Interviewer: The target is a group-specific protein from Priestia, possibly one domain of it.

Its sequence is: MKKYLFLFSLAVMLFVLNSNIQAHALTFNQLPNTQKSDQWTVEIDKVKSNDPHAVKSKKGVYQTYSMAIKSIKNDASDVRIELFRDEENSTSKYGIVHSERETLNREDKEPFYFANFPLSEKAKKLEVVITWKEKGSDRNYQERFTFSQD

The starting 91-residue minibinder is: DELEYKQRDLFIYIYGLGYNNPERRKEYKDLGLQALDAKSMKEFKKVFKKFEETLGDDLSEEEKKEALRIYKQALKAFRKDPEKSGEEDEQ

Backbone model:
């Protein structure tokens, strides 16, 4: 009885660890890179815009990427999207960019889009924090997506 | 090295601020790149002063505070580099 409970608990723990390892296998080296929750899709891709004001990548220093965010469940209001990276030699996060939209609806034809954002080649993680409300409610929701970089 | 990474951090932050003012994105881009490419602490200070003077009115108090924090971290890195701390070694 106790032997089987211990083995079951160990197997559950190993399964959780393996699931986390598989999630971390999604890196910027494989683009597009998409994560999905019940509410959102977040996709990182190469820069596709010919915007003359977009910065170009600088080898050895930073790369540039695009990001698309789309609601897949509830219409969202008062949407705030914040991008952070890990700060080298610190426990602090480092802001890259933030933007706000009054609405992001499931049936919108266009996603929320960062056409071009730079990311340090030394950053290990990119964090996307989405804060929003649902229409007809004053309750705040928040989700976090973490992408790993080589 | 560490200094270049701190200059990069300021560049990334300044460039990102341009998303909130698309009509002035070129100004944010140019000043951010100038901060990245500054060869001396004196040049770096001049670039940041120009950023404050020309774009500072666009920024919230929180954005100004964060830009200043990142700038000060880069200044600390400049002071540790005797070739670039304001010496005229390049002359």
């Amino acid at each position: 009885m106790k032997k089987y409970l211990f083995l079951f608990s160990l197997a559950v723990m190993l399964f959780v660890l393996n699931s986390n390892i598989q999630a971390h296998a999604l890196t910027f080296n494989q683009l597009p890179n998409t994560q999905k929750s019940d509410q959102w899709t977040v996709e990182i891709d190469k820069v596709k815009s010919n915007d003359p004001h977009a910065v170009k990548s600088k080898k050895g220093v930073y790369q540039t990427y695009s990001m698309a965010i789309k609601s897949i469940k509830n219409d969202a209001s008062d949407v705030r999207i914040e991008l952070f990276r890990d700060e080298e030699n610190s426990t602090s996060k480092y802001g890259i960019v933030h933007s706000e939209r009054e609405t992001l609806n499931r049936e919108d034809k266009e996603p929320f889009y960062f056409a071009n954002f730079p990311l340090s080649e030394k950053a290990k993680k990119l964090e996307v924090v989405i804060t929003w409300k649902e229409k007809g409610s004053d309750r705040n929701y928040q989700e976090r997506f973490t992408f790993s970089q080589d | 090295d560490e200094l270049e990474y701190k200059q990069r951090d300021l560049f990334i932050y300044i460039y990102g601020l341009g998303y909130n003012n698309p009509e002035r994105r070129k100004e944010y881009k140019d000043l951010g790149l100038q901060a990245l490419d500054a060869k001396s602490m004196k040049e770096f200070k001049k670039v940041f002063k120009k950023f404050e003077e020309t774009l500072g009115d666009d920024l919230s108090e929180e954005e100004k505070k964060e830009a200043l924090r990142i700038y000060k971290q880069a200044l600390k890195a400049f002071r540790k580099d005797p070739e670039k701390s304001g010496e005229e070694d390049e002359q």

Where is the site?

Designer: It spans several of the target's strands and their neighbouring loops. Every structure and binding effect we discuss is a computed prediction, not a measurement.

Interviewer: We compare each candidate with the best so far, the parent sequence. Is Y19D with L36I better, worse or the same?

Designer: Worse, by prediction. Binder Y19, in helix 1, lies against target V97, F114 and N116, while binder L36 only grazes the site. Losing the ring is the likelier cause, though this candidate has no reliable pose.

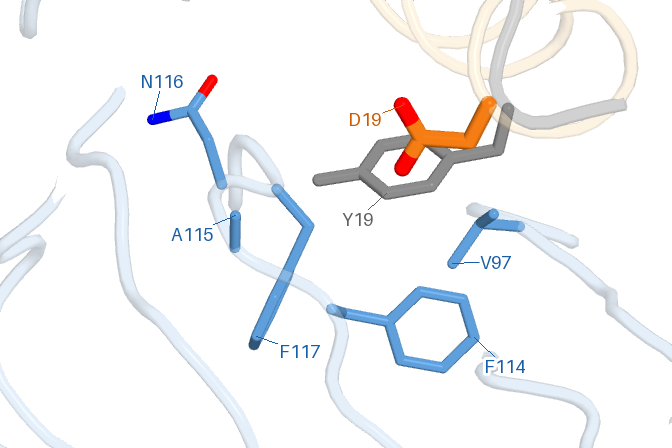
Y19D overlaid on the parent pose near target V97 and F114, with the old side chain gray, the new one orange and target residues blue. The close-ups each come from a single predicted structure, whose polar contacts are dashed; a bond that most other predictions lack is treated as absent in the text.

Interviewer: Does Q73K make a stronger or weaker binder?

Designer: A weaker one is predicted. Binder Q73, in helix 4, has no steady contact here, and the candidate's placement is uncertain, so contacts don't explain it.

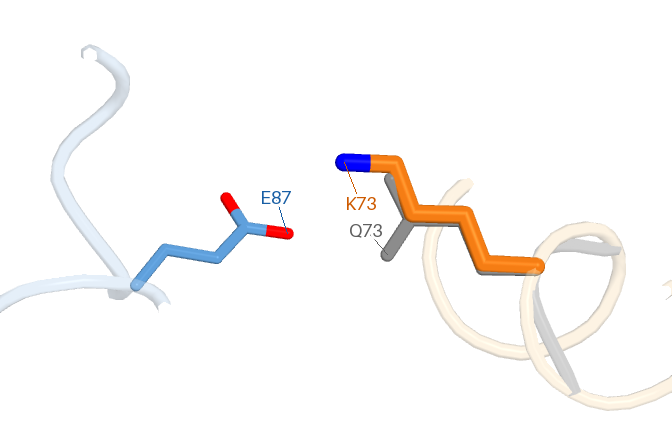
Q73K overlaid on the parent pose near target E87.

Interviewer: What do R8H, D9M and K29H do to binding?

Designer: They weaken predicted binding, leaving no dependable pose. Methionine cannot keep binder D9's salt bridge to target R85. But the other mutations replace residues touching target S120 and H53, so any could contribute.

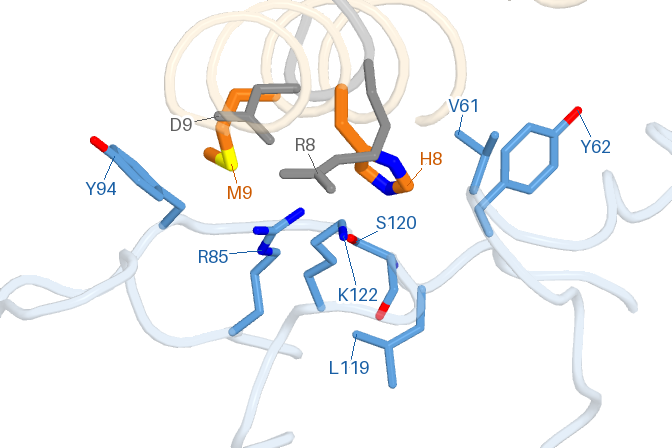
R8H and D9M near target R85, Y94 and S120.

Interviewer: Sort D9V with I12Y and K26S: stronger, weaker or no change?

Designer: Weaker, as modelled, with an unresolved pose. The acid facing target R85 goes again, and a larger, more polar ring replaces binder I12 against target I96 and P118. Either could hurt, as could shortening binder K26 beside target H53.

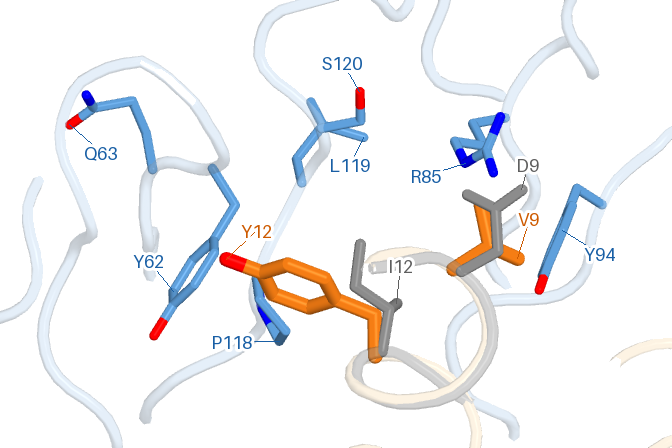
I12Y and D9V overlaid on the parent pose near target R85 and P118.

Interviewer: After N21D and R25K, does binding go down?

Designer: Yes, predicted binding falls. Binder R25, in helix 2, pairs with target D51, while the binder's loop residue N21 has no stable partner. Lysine keeps the charge, so arginine's shape may matter, but no trustworthy pose confirms that.

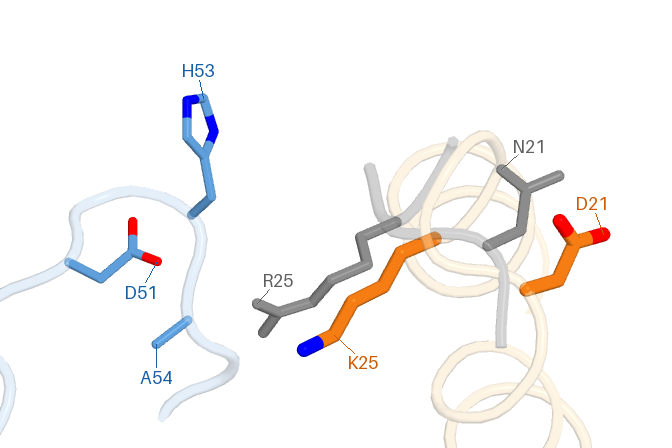
R25K and N21D near target D51 and H53.

Interviewer: Is Y15Q better, worse or the same?

Designer: Far worse, in the prediction. Binder Y15 rests on target V55 and P118, and hydrogen-bonds to target N116 and the V55 backbone. The candidate can't be placed reliably, but glutamine presumably lacks the broad surface that ring supplies.

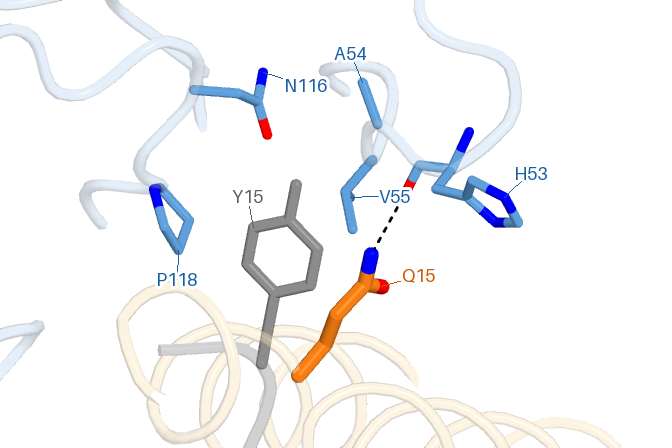
Y15Q near target V55, N116 and P118.

Interviewer: Is F11V with R69K stronger or weaker?

Designer: Much weaker, as computed, with no settled pose. Binder F11 fits against target V55, Y62 and P118, whereas binder R69 only brushes target K93. Valine is probably too small for that hydrophobic patch, although the mutations aren't separated.

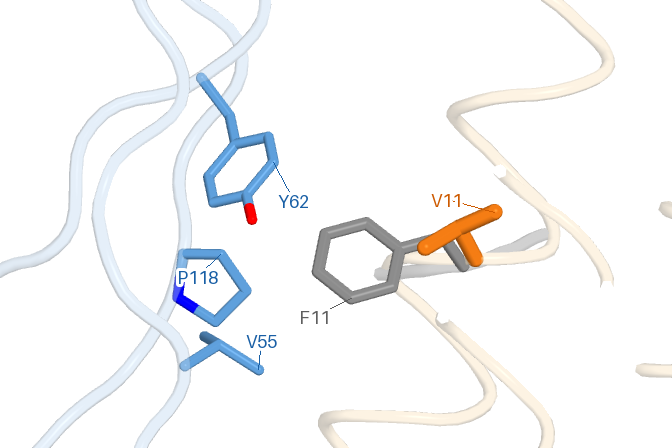
F11V overlaid on the parent pose near target V55, Y62 and P118.

Interviewer: What does Y19R do?

Designer: It sharply weakens predicted binding. The pose is uncertain, but a flexible, charged chain seems a poor substitute for a flat ring against target V97 and F114.

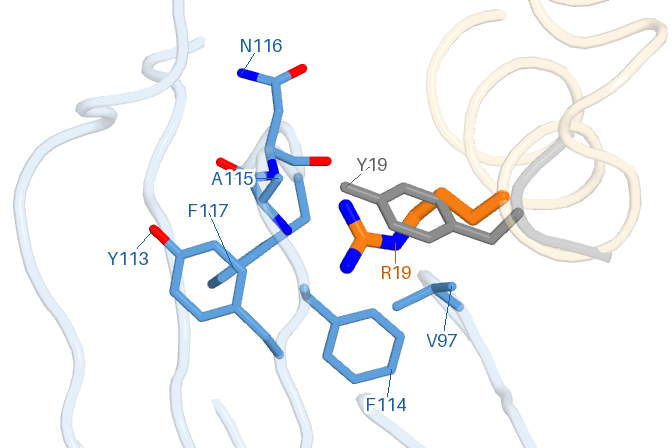
Y19R overlaid on the parent pose near target V97, F114 and N116.

Interviewer: Where does Y15T with G16Y belong: stronger, weaker or unchanged?

Designer: Far weaker, by prediction, and without a clear pose. The binder loses its Y15 ring again, and tyrosine may crowd target I96 and V97, which binder G16 just reaches. The start remains the parent sequence.

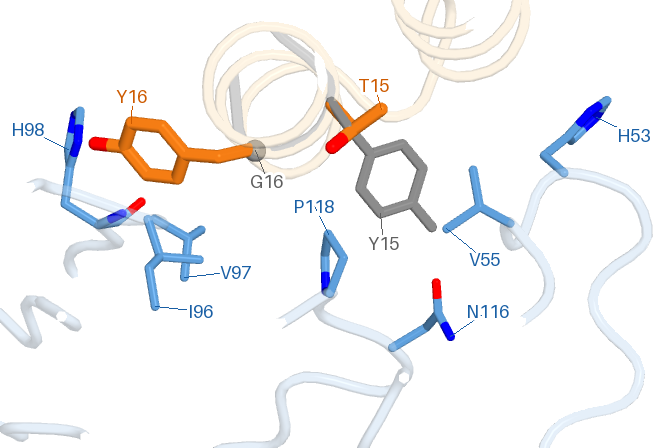
Y15T and G16Y overlaid on the parent pose near target V55, I96 and V97.

Interviewer: Does binding drop with Y5D, R8A and I12F?

Designer: No, predicted binding rises greatly. In helix 1, binder D5 adds a salt bridge to target K122. Binder A8 gives up a hydrogen bond to target S120 but removes a positive charge near target R85. Binder F12 meets target Y62, P118 and S120. Better charge matching plausibly helps, though no mutation earns sole credit. All three enter the parent sequence.

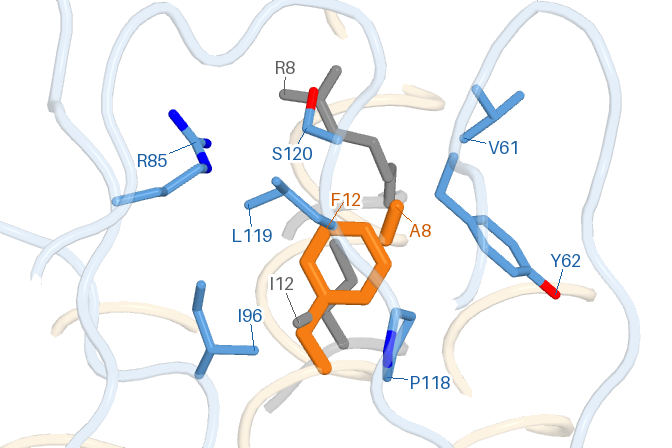
I12F and R8A near target Y62, R85, P118 and S120.

Interviewer: Against that new parent, is D1N with K6I better, worse or the same?

Designer: Worse, as modelled. Binder D1 and K6 lightly touch target K122 and Y94 respectively, and neither replacement holds a contact. Such faint changes explain little.

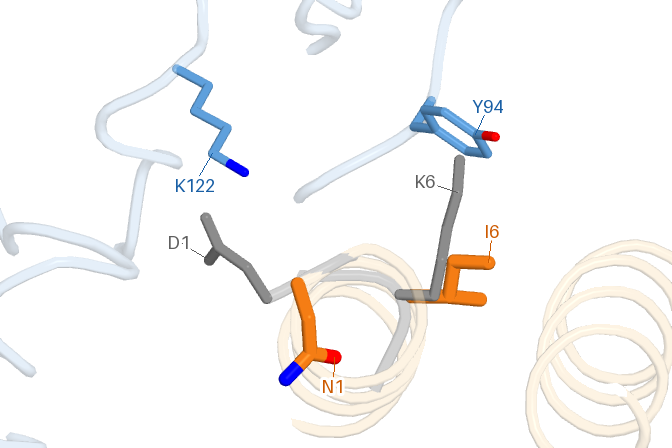
D1N and K6I near target Y94 and K122.

Interviewer: Which describes D9W with Y19N, stronger or weaker?

Designer: Much weaker, the prediction says. Tryptophan lies against target E87 and Y94 but forfeits the bridge to target R85, while asparagine scarcely reaches target V97 and F114. Both losses may count.

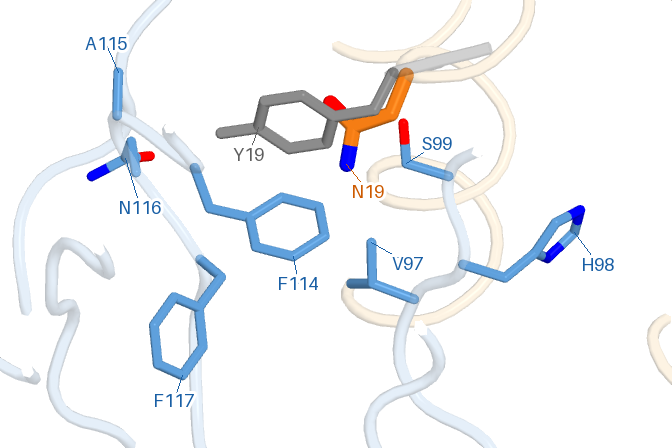
Y19N near target V97, F114 and N116.

Interviewer: What does D5K do to binding?

Designer: It greatly weakens computed binding. The bridge to target K122 disappears, as do helix 2's bridge to target D51 and hydrogen bond to the target A54 backbone. This lone charge reversal suggests that an acid suits the spot beside the target's lysine.

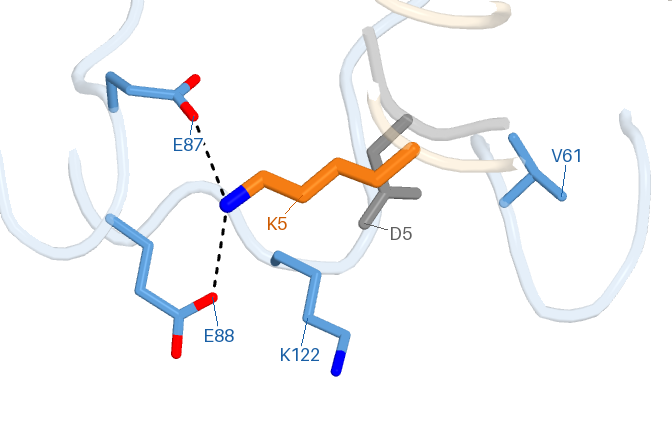
D5K near target V61, E87 and K122.

Interviewer: Sort E4K with L17F: stronger, weaker or no change?

Designer: Weaker, by prediction. Binder E4 forms a salt bridge with target K58, and lysine puts like charges together there. Binder F17 gains packing against target H98, apparently too little to compensate.

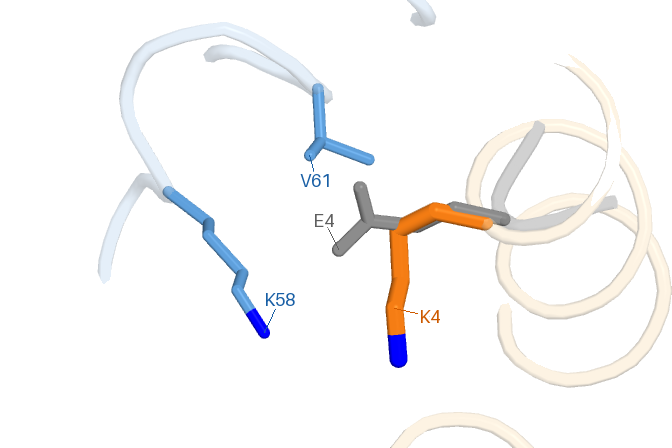
E4K near target K58 and V61.

Interviewer: After D9E, Y19R and N20D, does binding go down?

Designer: Yes, steeply, in the prediction. Binder E9 keeps the bridge to target R85. Binder R19 still touches target V97 and F114 but loses the hydrogen bond to the target N116 backbone. Binder N20's hydrogen bonds to target H98, S99 and E100 shrink to H98 alone with aspartate. Those two positions look the likelier causes.

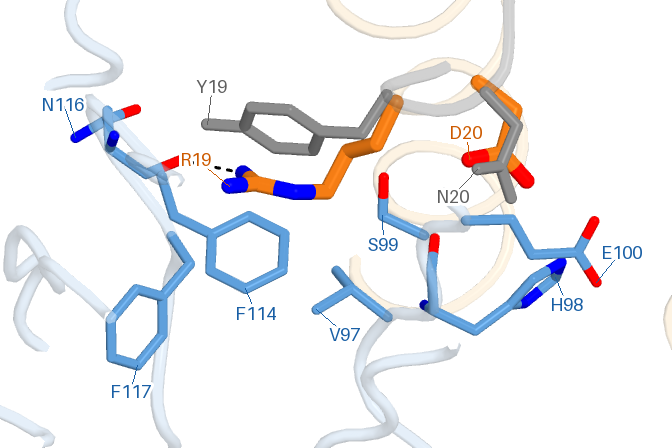
Y19R and N20D near target V97, H98, F114 and N116.

Interviewer: On the current parent sequence, is Q73K better, worse or the same?

Designer: Better, as predicted, and it is carried forward. Binder Q73 now hydrogen-bonds to target E87 and Y94; lysine makes a salt bridge with the acid and lies along the ring. The same mutation hurts the starting design, so its value seems to depend on helix 4 already engaging the target.

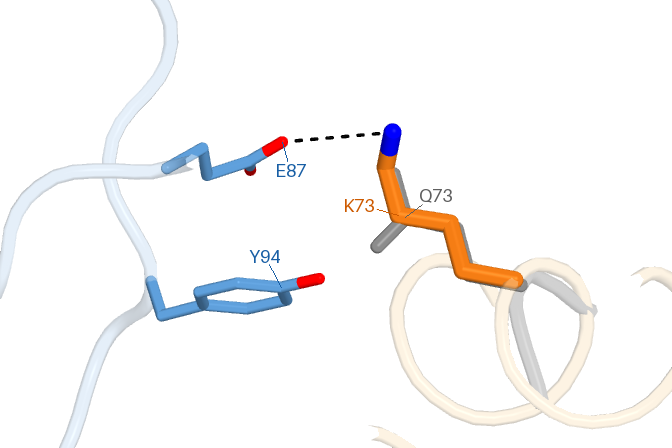
Q73K near target E87 and Y94.

Interviewer: Is F12I with F48M a stronger or weaker binder?

Designer: A stronger one, as modelled, and both mutations are kept. The restored binder I12 trades target Y62 for I96, and binder F11 regains target P118. Binder residue 48, in helix 3, has no lasting contact either way. Isoleucine may fit better, hinting that I12F isn't behind the earlier gain, but methionine could also act through the fold.

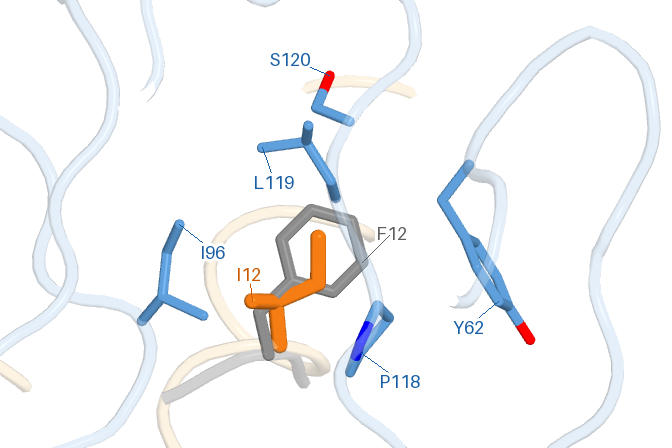
F12I near target Y62, I96 and P118.

Interviewer: What do E63F, R69H and I70W do?

Designer: They weaken predicted binding. In helix 4, binder F63 loses a hydrogen bond to target H98, and binder H69 loses both a salt bridge to target E87 and a bond to the target K93 backbone. Binder W70 touches target Y94, as isoleucine does. Extra rings apparently don't replace those polar pairings.

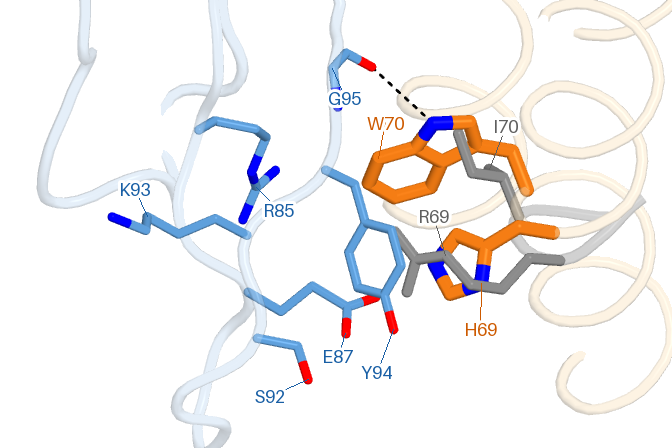
R69H and I70W near target E87, K93 and Y94.

Interviewer: Which design ranks highest overall?

Designer: The one carrying Y5D, R8A, F48M and Q73K. It is predicted to bind far better than the start, with a confidently modelled interface.

Its sequence is: DELEDKQADLFIYIYGLGYNNPERRKEYKDLGLQALDAKSMKEFKKVMKKFEETLGDDLSEEEKKEALRIYKKALKAFRKDPEKSGEEDEQ

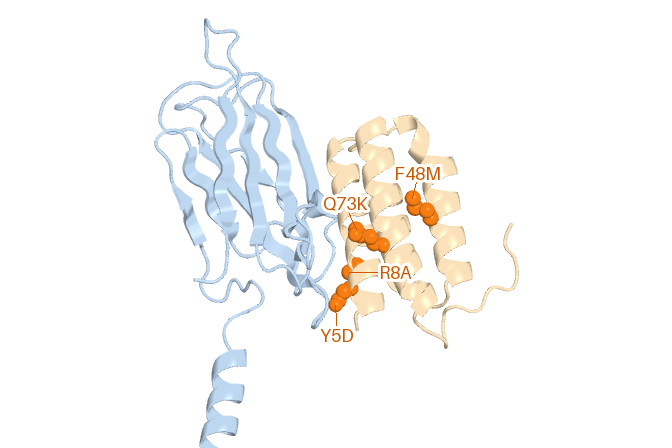
The final complex, with the target pale blue, the binder pale orange and side chains that differ from the start as orange spheres.

Interviewer: What does this target want from a binder?

Designer: The predictions favor a hydrophobic face on binder helix 1: aromatic F11 and Y15 against target V55 and P118, isoleucine at 12 against target I96, and Y19 against target V97 and F114. Around it, they favor complementary charges: binder acids at 4, 5 and 9 for target K58, K122 and R85, binder R25 for target D51, and binder R69 and K73 for target E87 once helix 4 engages. Binder N20 and E63 supply hydrogen bonds to target H98, and a small neutral residue appears to suit position 8.

They disfavor replacing those central rings, putting positive charges beside the target's own, and trading polar pairings for bulk.